Minibinder changes against a cupin barrel from Candidatus Pacearchaeota

The binder covers a patch of β-strands and neighboring loops, including a stretch near the C-terminus, on the Cupin 2 conserved barrel domain-containing protein from Candidatus Pacearchaeota. All structures and outcomes here are predicted by a model, and none has been tested experimentally.

Target sequence: MEKIYSKTNPKILLHVLNKKEDITSQRNSLSPEDEFLQVACLSADEGKTIFPHKHLECRKIVSMNQESWIVIEGIIKVTLYDLDDMVLKEEILKQGDCLITFRGAHSFVSLEEGTKIYEYKTGPYEGKEKDYVSIDS

Starting binder, a minibinder of 89 residues: GDAAAASSEPEILAFQERFMREKFDGFVANNEEYIDRFKRPRGRQILVRQAASLFEHLAGKEGLVPSPAAVERFKRVFDRQLRAFLAAR

Co-folded model of the target and the binder:
Amino acid sequence: MEKIYSKTNPKILLHVLNKKEDITSQRNSLSPEDEFLQVACLSADEGKTIFPHKHLECRKIVSMNQESWIVIEGIIKVTLYDLDDMVLKEEILKQGDCLITFRGAHSFVSLEEGTKIYEYKTGPYEGKEKDYVSIDS
Amino acid sequence: GDAAAASSEPEILAFQERFMREKFDGFVANNEEYIDRFKRPRGRQILVRQAASLFEHLAGKEGLVPSPAAVERFKRVFDRQLRAFLAAR
């Protein structure tokens, strides 16, 4: 897991990158507990069982839209931005690799035909105009 | 040896010409929903950077390693063709 902090405000965690090879036998949280998008990774050996369970109904205030990309097939190059919209890092993500963006802009380009990605984000979804703004103007 | 060494200029130029002939139209078509963004300088610059990332990746698949200078030349060539494409619309 690689943590990418803001250069303009070094206490603020912006992005997390987790490569497929970083997933070990231990369950690892990729998100600080107070972030609105909670992502964890784990590997399960043969016979490992997660017993049926149901989550409690609870009320939460979500004050930031946050997003994660998981590459299912293919290759992308992500561009990760600071709070001032300047590029902080570019990274190649392949099958099984994960990006989480808590704050700051992000984008990618697909480097192969047929690249497939899961995109997870905080909800409910209320349309583009309420979800994000572009940084290109 | 060091596999990071840059490839020869003639090989990179030949690959660049092939890329522009074979990939430019598809790359722009795949991003057509953003056409209004790359009419503006910042949006166009972002698209050019993404095209350069694809150029480097595809070059690597052919065993080619463009120098930083070759990547910057590619960006200028791509930007010129993109501007011409936009002016024709």

Every change is in the binder, and each mutant is compared with the parent sequence, meaning the best design up to that point.

Ser53→Thr changes a helix 3 serine that lies against the target's Lys77 and hydrogen-bonds to it. The mutant ranks lower. Threonine touches the target's Lys77 and Val109 but makes no hydrogen bond, so its extra methyl group may keep the hydroxyl from lining up.

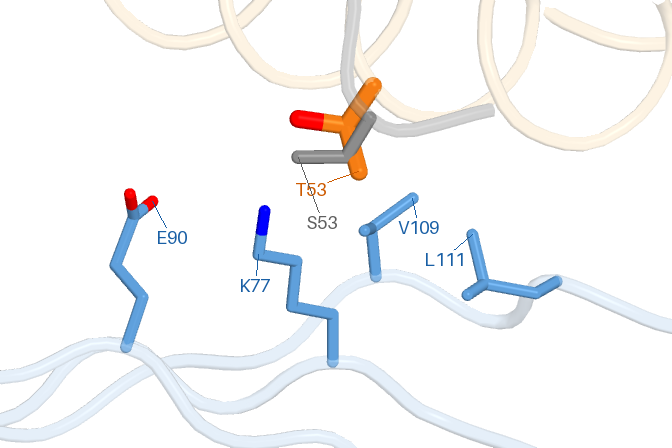
Ser53→Thr near the target's Lys77 and Val109, with the old side chain in gray, the new one in orange and target residues in blue. In every panel, a dashed line is a polar contact in that particular model; the text follows the consensus of the predictions, so the two can differ.

Arg37→Met is paired with Leu54→Thr. In helix 2, Arg37 forms a hydrogen bond with the target's Ser134 and a salt bridge with Asp136, while Leu54 in helix 3 rests on the target's Leu111. By the model, this mutant is less likely to bind. Methionine keeps only nonpolar contact with Ser134 and Asp136, and threonine merely grazes Leu111. Either loss could be responsible.

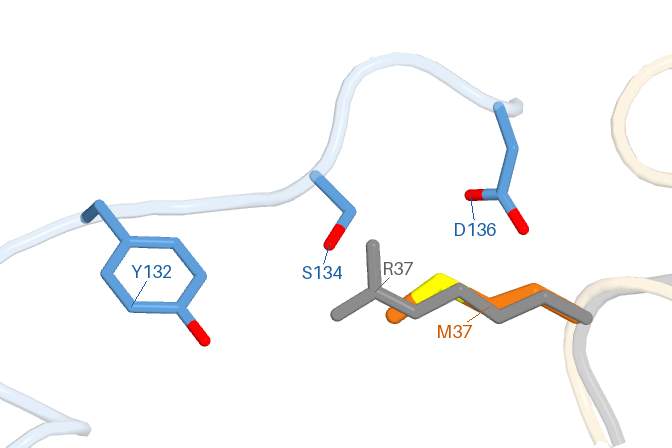
Arg37→Met with the target's Tyr132, Ser134 and Asp136.

Arg37→Asp replaces the same arginine, together with Val77→Ala in binder helix 4, where the valine has no lasting target contact. The pair is computed to be favorable and becomes the parent sequence. Asp37 sits against the target's Asp136, exchanging a salt bridge for neighboring negative charges, and Ala77 stays off the target. The contacts do not explain the gain, and neither change can be credited alone.

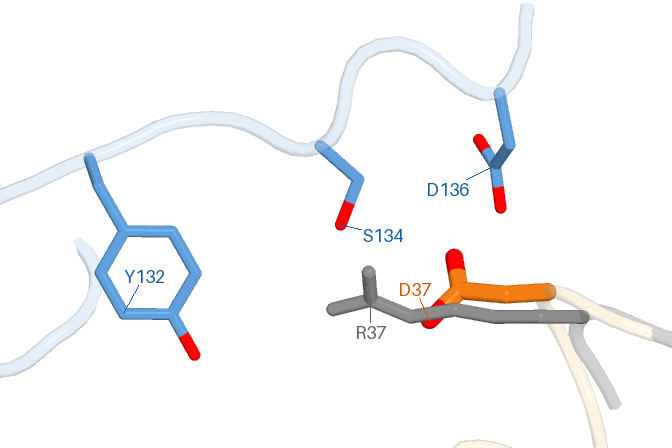
Arg37→Asp with the target's Tyr132, Ser134 and Asp136.

Arg40→Thr removes a loop arginine that pairs with the target's Asp136, and Leu54→Ile reshapes the side chain resting on Leu111. The ranking is about the same, so the parent sequence stays. Thr40 hydrogen-bonds to Asp136, and Ile54 shifts to the target's Val109. The binder's His57 gains contacts while its Arg49 and Gln50 lose polar ones, so the effects may cancel.

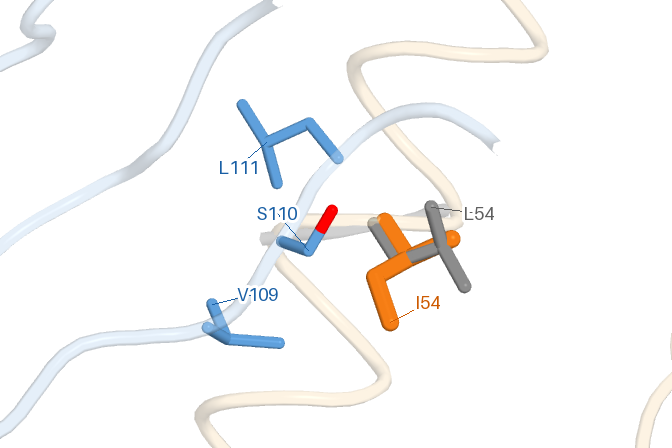
Leu54→Ile with the target's Val109, Ser110 and Leu111.

Ser53→Val takes away the hydroxyl that bonds to the target's Lys77. The model finds the change unfavorable. Valine touches Lys77 and Val109, and the binder's Gln50 moves its hydrogen bond from the target's Phe108 backbone to Ser107. As with threonine, a branched side chain seems a poor substitute for the serine's polar contact.

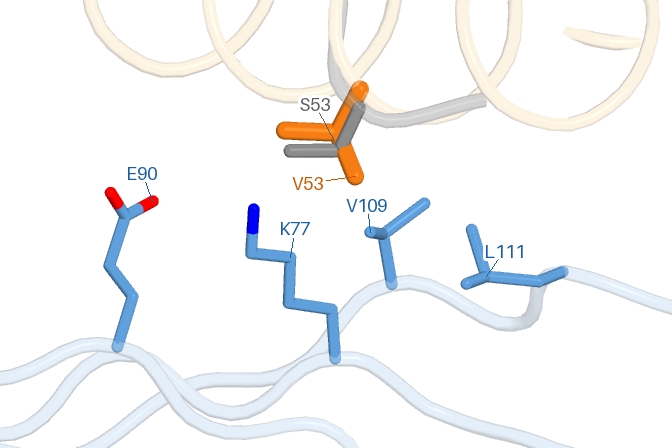
Ser53→Val with the target's Lys77, Glu90, Val109 and Leu111.

Arg42→Trp replaces a helix 3 arginine that lies along the target's Asp136 and hydrogen-bonds to the backbone of Asp85. The mutant ranks far lower. Tryptophan touches Asp136 and Ser137, but the backbone bond is gone, and the binder's Asp37 and Arg40 both lose Asp136. A long, positive side chain probably holds this acidic region in a way that a bulky ring cannot.

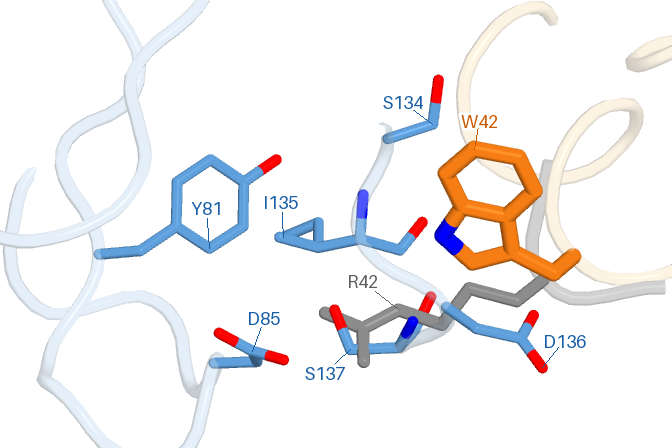
Arg42→Trp with the target's Asp85, Asp136 and Ser137.

Lys61→Gln neutralizes a helix 3 lysine that only brushes the target's Glu112. Binding is less likely, by the model. Glutamine brushes Glu112 too, so the contacts offer little explanation, though a longer-range attraction between opposite charges may have been lost.

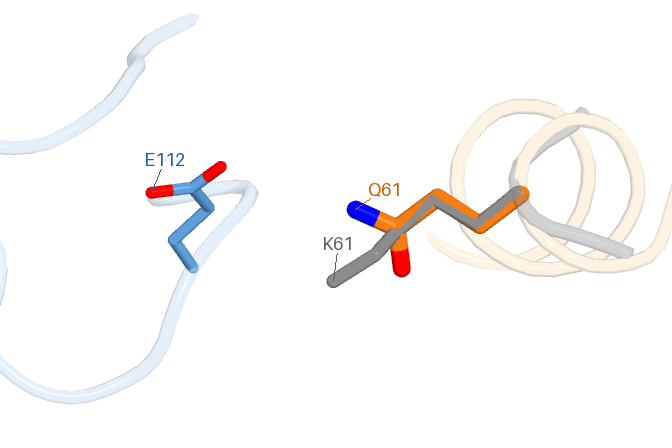
Lys61→Gln with the target's Glu112.

Phe27→Tyr alters a helix 1 ring that just reaches the target's Val109, and Arg42→His replaces the arginine bonded to the Asp85 backbone. Together they are computed to be unfavorable. Tyr27 remains at the fringe, while His42 touches Asp136 without bonding to Asp85. The binder's Asp37 loses Asp136, and its Gln50 loses the Phe108 backbone. The resemblance to the tryptophan mutant suggests position 42 as the cause.

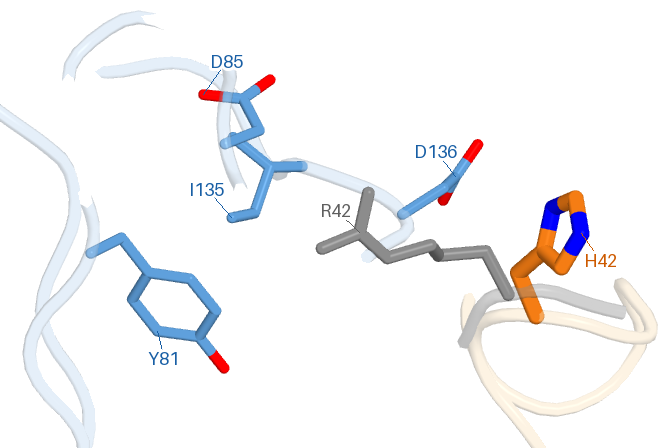
Arg42→His with the target's Tyr81, Asp85, Ile135 and Asp136.

Asp37→Gln removes the negative charge beside the target's Asp136, and His57→Ile replaces a helix 3 ring lying on the target's Leu111. This mutant is far less likely to bind, by the model. Gln37 hydrogen-bonds to the target's Ser134, and Ile57 still touches Leu111. These contacts look reasonable, leaving the drop unexplained and either change a possible cause.

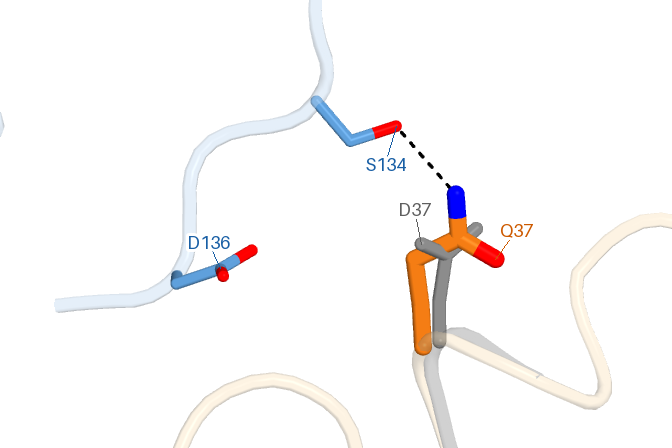
Asp37→Gln with the target's Ser134 and Asp136.

Ile46→Tyr and Arg49→Lys both fall in helix 3. The isoleucine hardly meets the target's Tyr81 and Ile135, whereas the arginine lies on Val87 and forms a salt bridge with Glu90. The combination ranks lower. Tyr46 hydrogen-bonds to the target's Ser107, and Lys49 keeps Glu90 but leaves Val87. The binder's Arg42 loses Asp85 and its Asp37 loses Asp136, perhaps because the larger ring displaces that end of the interface.

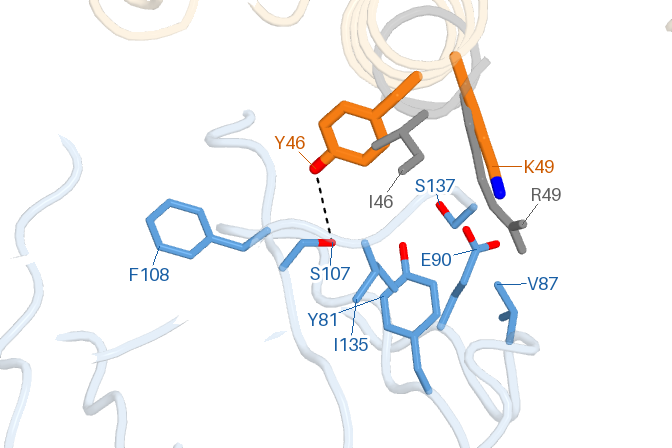
Ile46→Tyr and Arg49→Lys with the target's Tyr81, Val87, Glu90 and Ser107.

Arg49→Asn shortens the side chain that reaches the target's Val87 and Glu90, while Leu54→Lys puts a charge in place of the leucine on Leu111. The mutant ranks about level with the parent sequence and is not kept. Asn49 makes no steady contact, and Lys54 only skims the target. New contacts from the binder's Phe27, Arg42 and His57 may compensate, and the Glu90 salt bridge appears dispensable here.

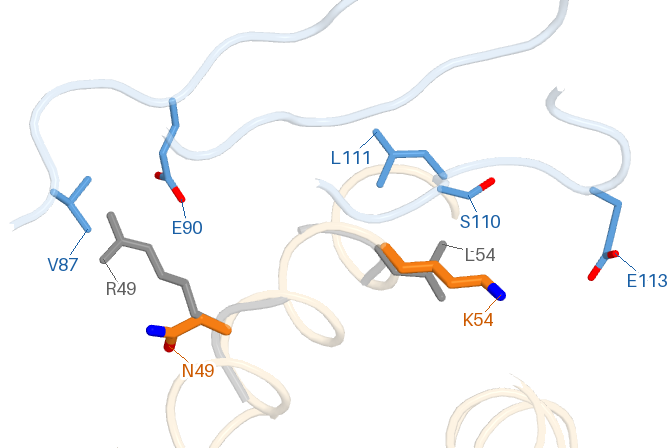
Arg49→Asn and Leu54→Lys with the target's Val87, Glu90, Ser110 and Leu111.

Leu54→Val, on its own, shortens the side chain resting on the target's Leu111. The model makes this mutant more likely to bind, and it becomes the parent sequence. Valine keeps Leu111, while the binder's Phe27, Arg42 and His57 now settle against the target's Val109, Asp85 and Ile75, respectively. A compact nonpolar residue may let the helix sit closer while preserving a contact that threonine, isoleucine and lysine weaken or lose.

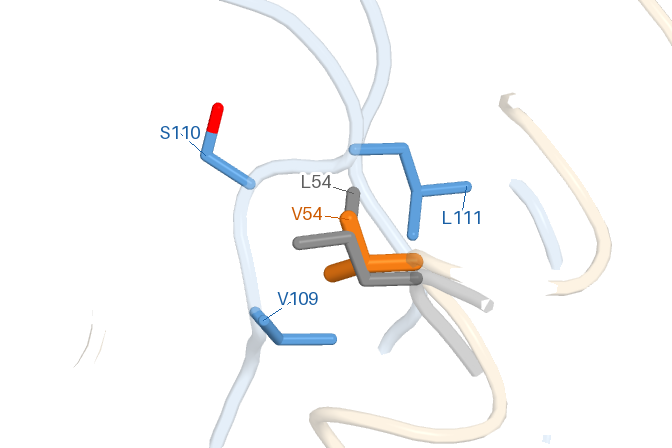
Leu54→Val with the target's Val109, Ser110 and Leu111.

Asp37→Gln is now combined with Ile46→Phe. In this parent sequence, the aspartate only grazes the target's Ser134, and the isoleucine only grazes Tyr81. The result is computed to be unfavorable. Neither new residue makes firm contact, the binder shifts on the target, and its Arg42 loses Asp85. Tyrosine at 46 came with the same lost bond, which suggests that a ring fits poorly there, although neither was tried alone.

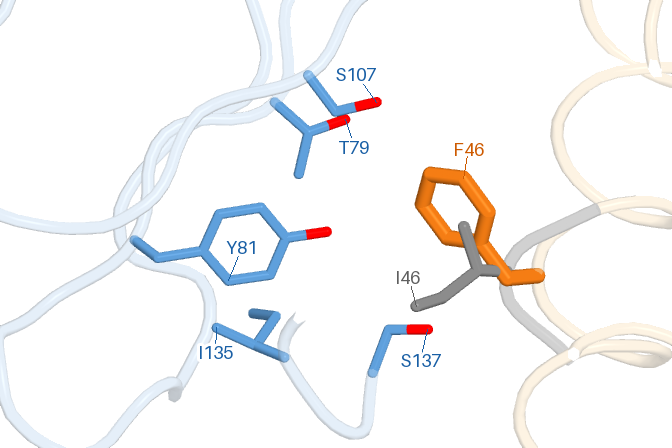
Ile46→Phe with the target's Thr79, Tyr81, Ser107 and Ser137.

Leu47→Phe and Leu58→Gln replace two helix 3 leucines, the former without steady target contact and the latter just reaching the target's Leu111. The mutant ranks higher, and both changes enter the parent sequence. Gln58 hydrogen-bonds to the Leu111 backbone, which leucine's side chain cannot do, while Phe47 stays off the target and the binder's Phe27 leaves Val109. The new bond is a plausible reason, but Phe47 could also contribute within the binder.

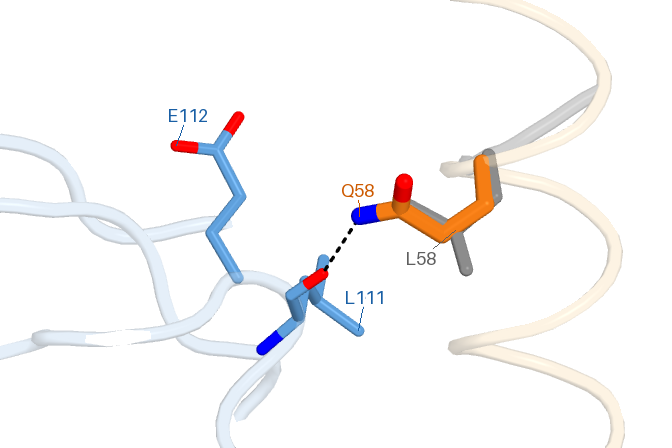
Leu58→Gln with the target's Leu111 and Glu112.

Arg42→Glu reverses the charge of a residue that now bonds to the backbones of the target's Asp85 and Ile135. It comes with Gly43→Met, at a glycine on the edge of Asp136. The pair is computed to be strongly unfavorable. Both new residues touch Asp136, but the backbone bonds vanish, and the binder's Asp37 loses Ser134 and Asp136. Repulsion between Glu42 and Asp136 probably contributes, and methionine may add crowding.

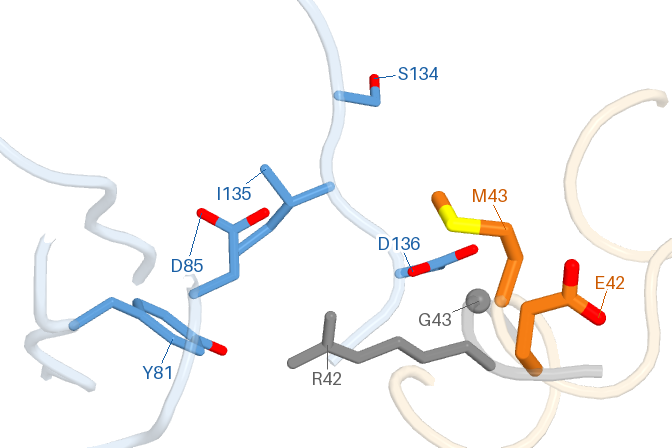
Arg42→Glu and Gly43→Met with the target's Asp85, Ile135 and Asp136.

Asp37→His accompanies Ser53→Thr. The aspartate here hydrogen-bonds to the target's Ser134 and sits against Asp136, and the serine bonds to Lys77. By the model, binding becomes less likely. His37 bonds to Asp136 in place of Ser134, and Thr53 touches the target's Lys77 and Leu111 without a hydrogen bond. Since threonine already ranks lower alone, it could account for the result.

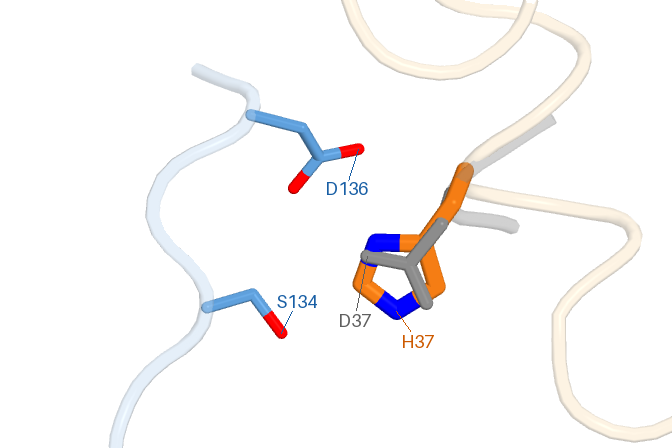
Asp37→His with the target's Ser134 and Asp136.

Asp37→His is also tried with Gln50→Phe, replacing both the aspartate bonded to the target's Ser134 and a helix 3 glutamine that covers Val109 and bonds to the Phe108 backbone. This mutant ranks lower. His37 again bonds to Asp136, and Phe50 keeps Val109 but cannot hydrogen-bond to the strand. That loss is a likely cost, though the histidine may share in it.

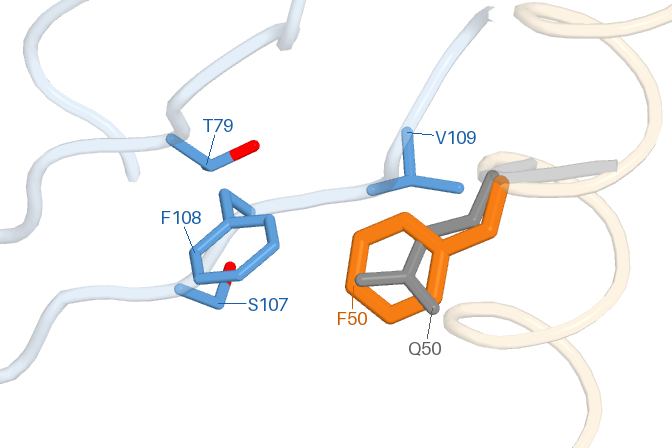
Gln50→Phe with the target's Ser107, Phe108 and Val109.

Arg40→Asn and Arg42→His remove the arginine paired with the target's Asp136 and the one bonded to the Asp85 and Ile135 backbones. The mutant is much less likely to bind, by the model. Asn40 scarcely reaches Asp136, His42 bonds to the Asp136 backbone instead, and the binder's Asp37 loses Ser134 and Asp136. Stripping both positive charges probably leaves this acidic region poorly matched.

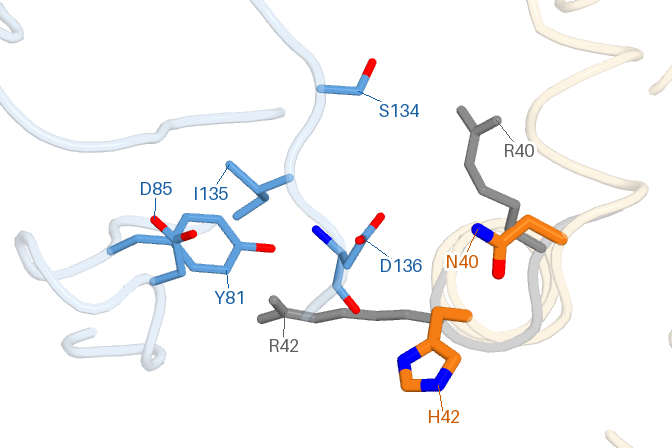
Arg40→Asn and Arg42→His with the target's Asp85, Ile135 and Asp136.

The best design overall carries Arg37→Asp, Leu47→Phe, Leu54→Val, Leu58→Gln and Val77→Ala. It ranks far higher than the start, and the model is confident in its interface.

Final sequence: GDAAAASSEPEILAFQERFMREKFDGFVANNEEYIDDFKRPRGRQIFVRQAASVFEHQAGKEGLVPSPAAVERFKRAFDRQLRAFLAAR

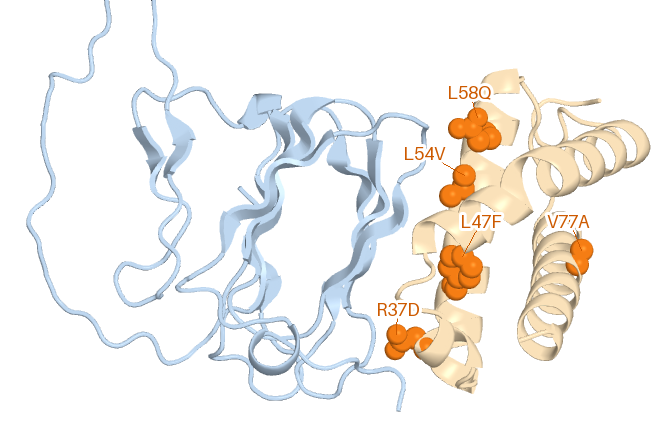
The final complex, with the target in pale blue, the binder in pale orange and side chains that differ from the start as orange spheres.

At the target's Asp85, Ile135 and Asp136, the predictions favor arginine at binder position 42, since every mutant replacing it ranks lower. The binder's Arg40 adds a salt bridge, though a mutant with threonine there holds level. Aspartate is the best-ranked choice at 37 despite its charge, but no change there is tested alone.

Along the strands and the Leu111 loop, the predictions favor serine at binder position 53 for the target's Lys77, compact valine at 54 for Leu111, and lysine at 61, which forms a salt bridge with Glu112 in the final design. With less direct evidence, they favor glutamines at 50 and 58 for the target's Phe108 and Leu111 backbones, and histidine at 57 against Ile75, Leu111 and Glu112. The binder's Arg49 pairs with Glu90 but seems more replaceable. The changes to avoid, by the model, are rings or negative charge at 42, branched side chains at 53, loss of the charge at 61 and probably aromatic residues at 46 and 50.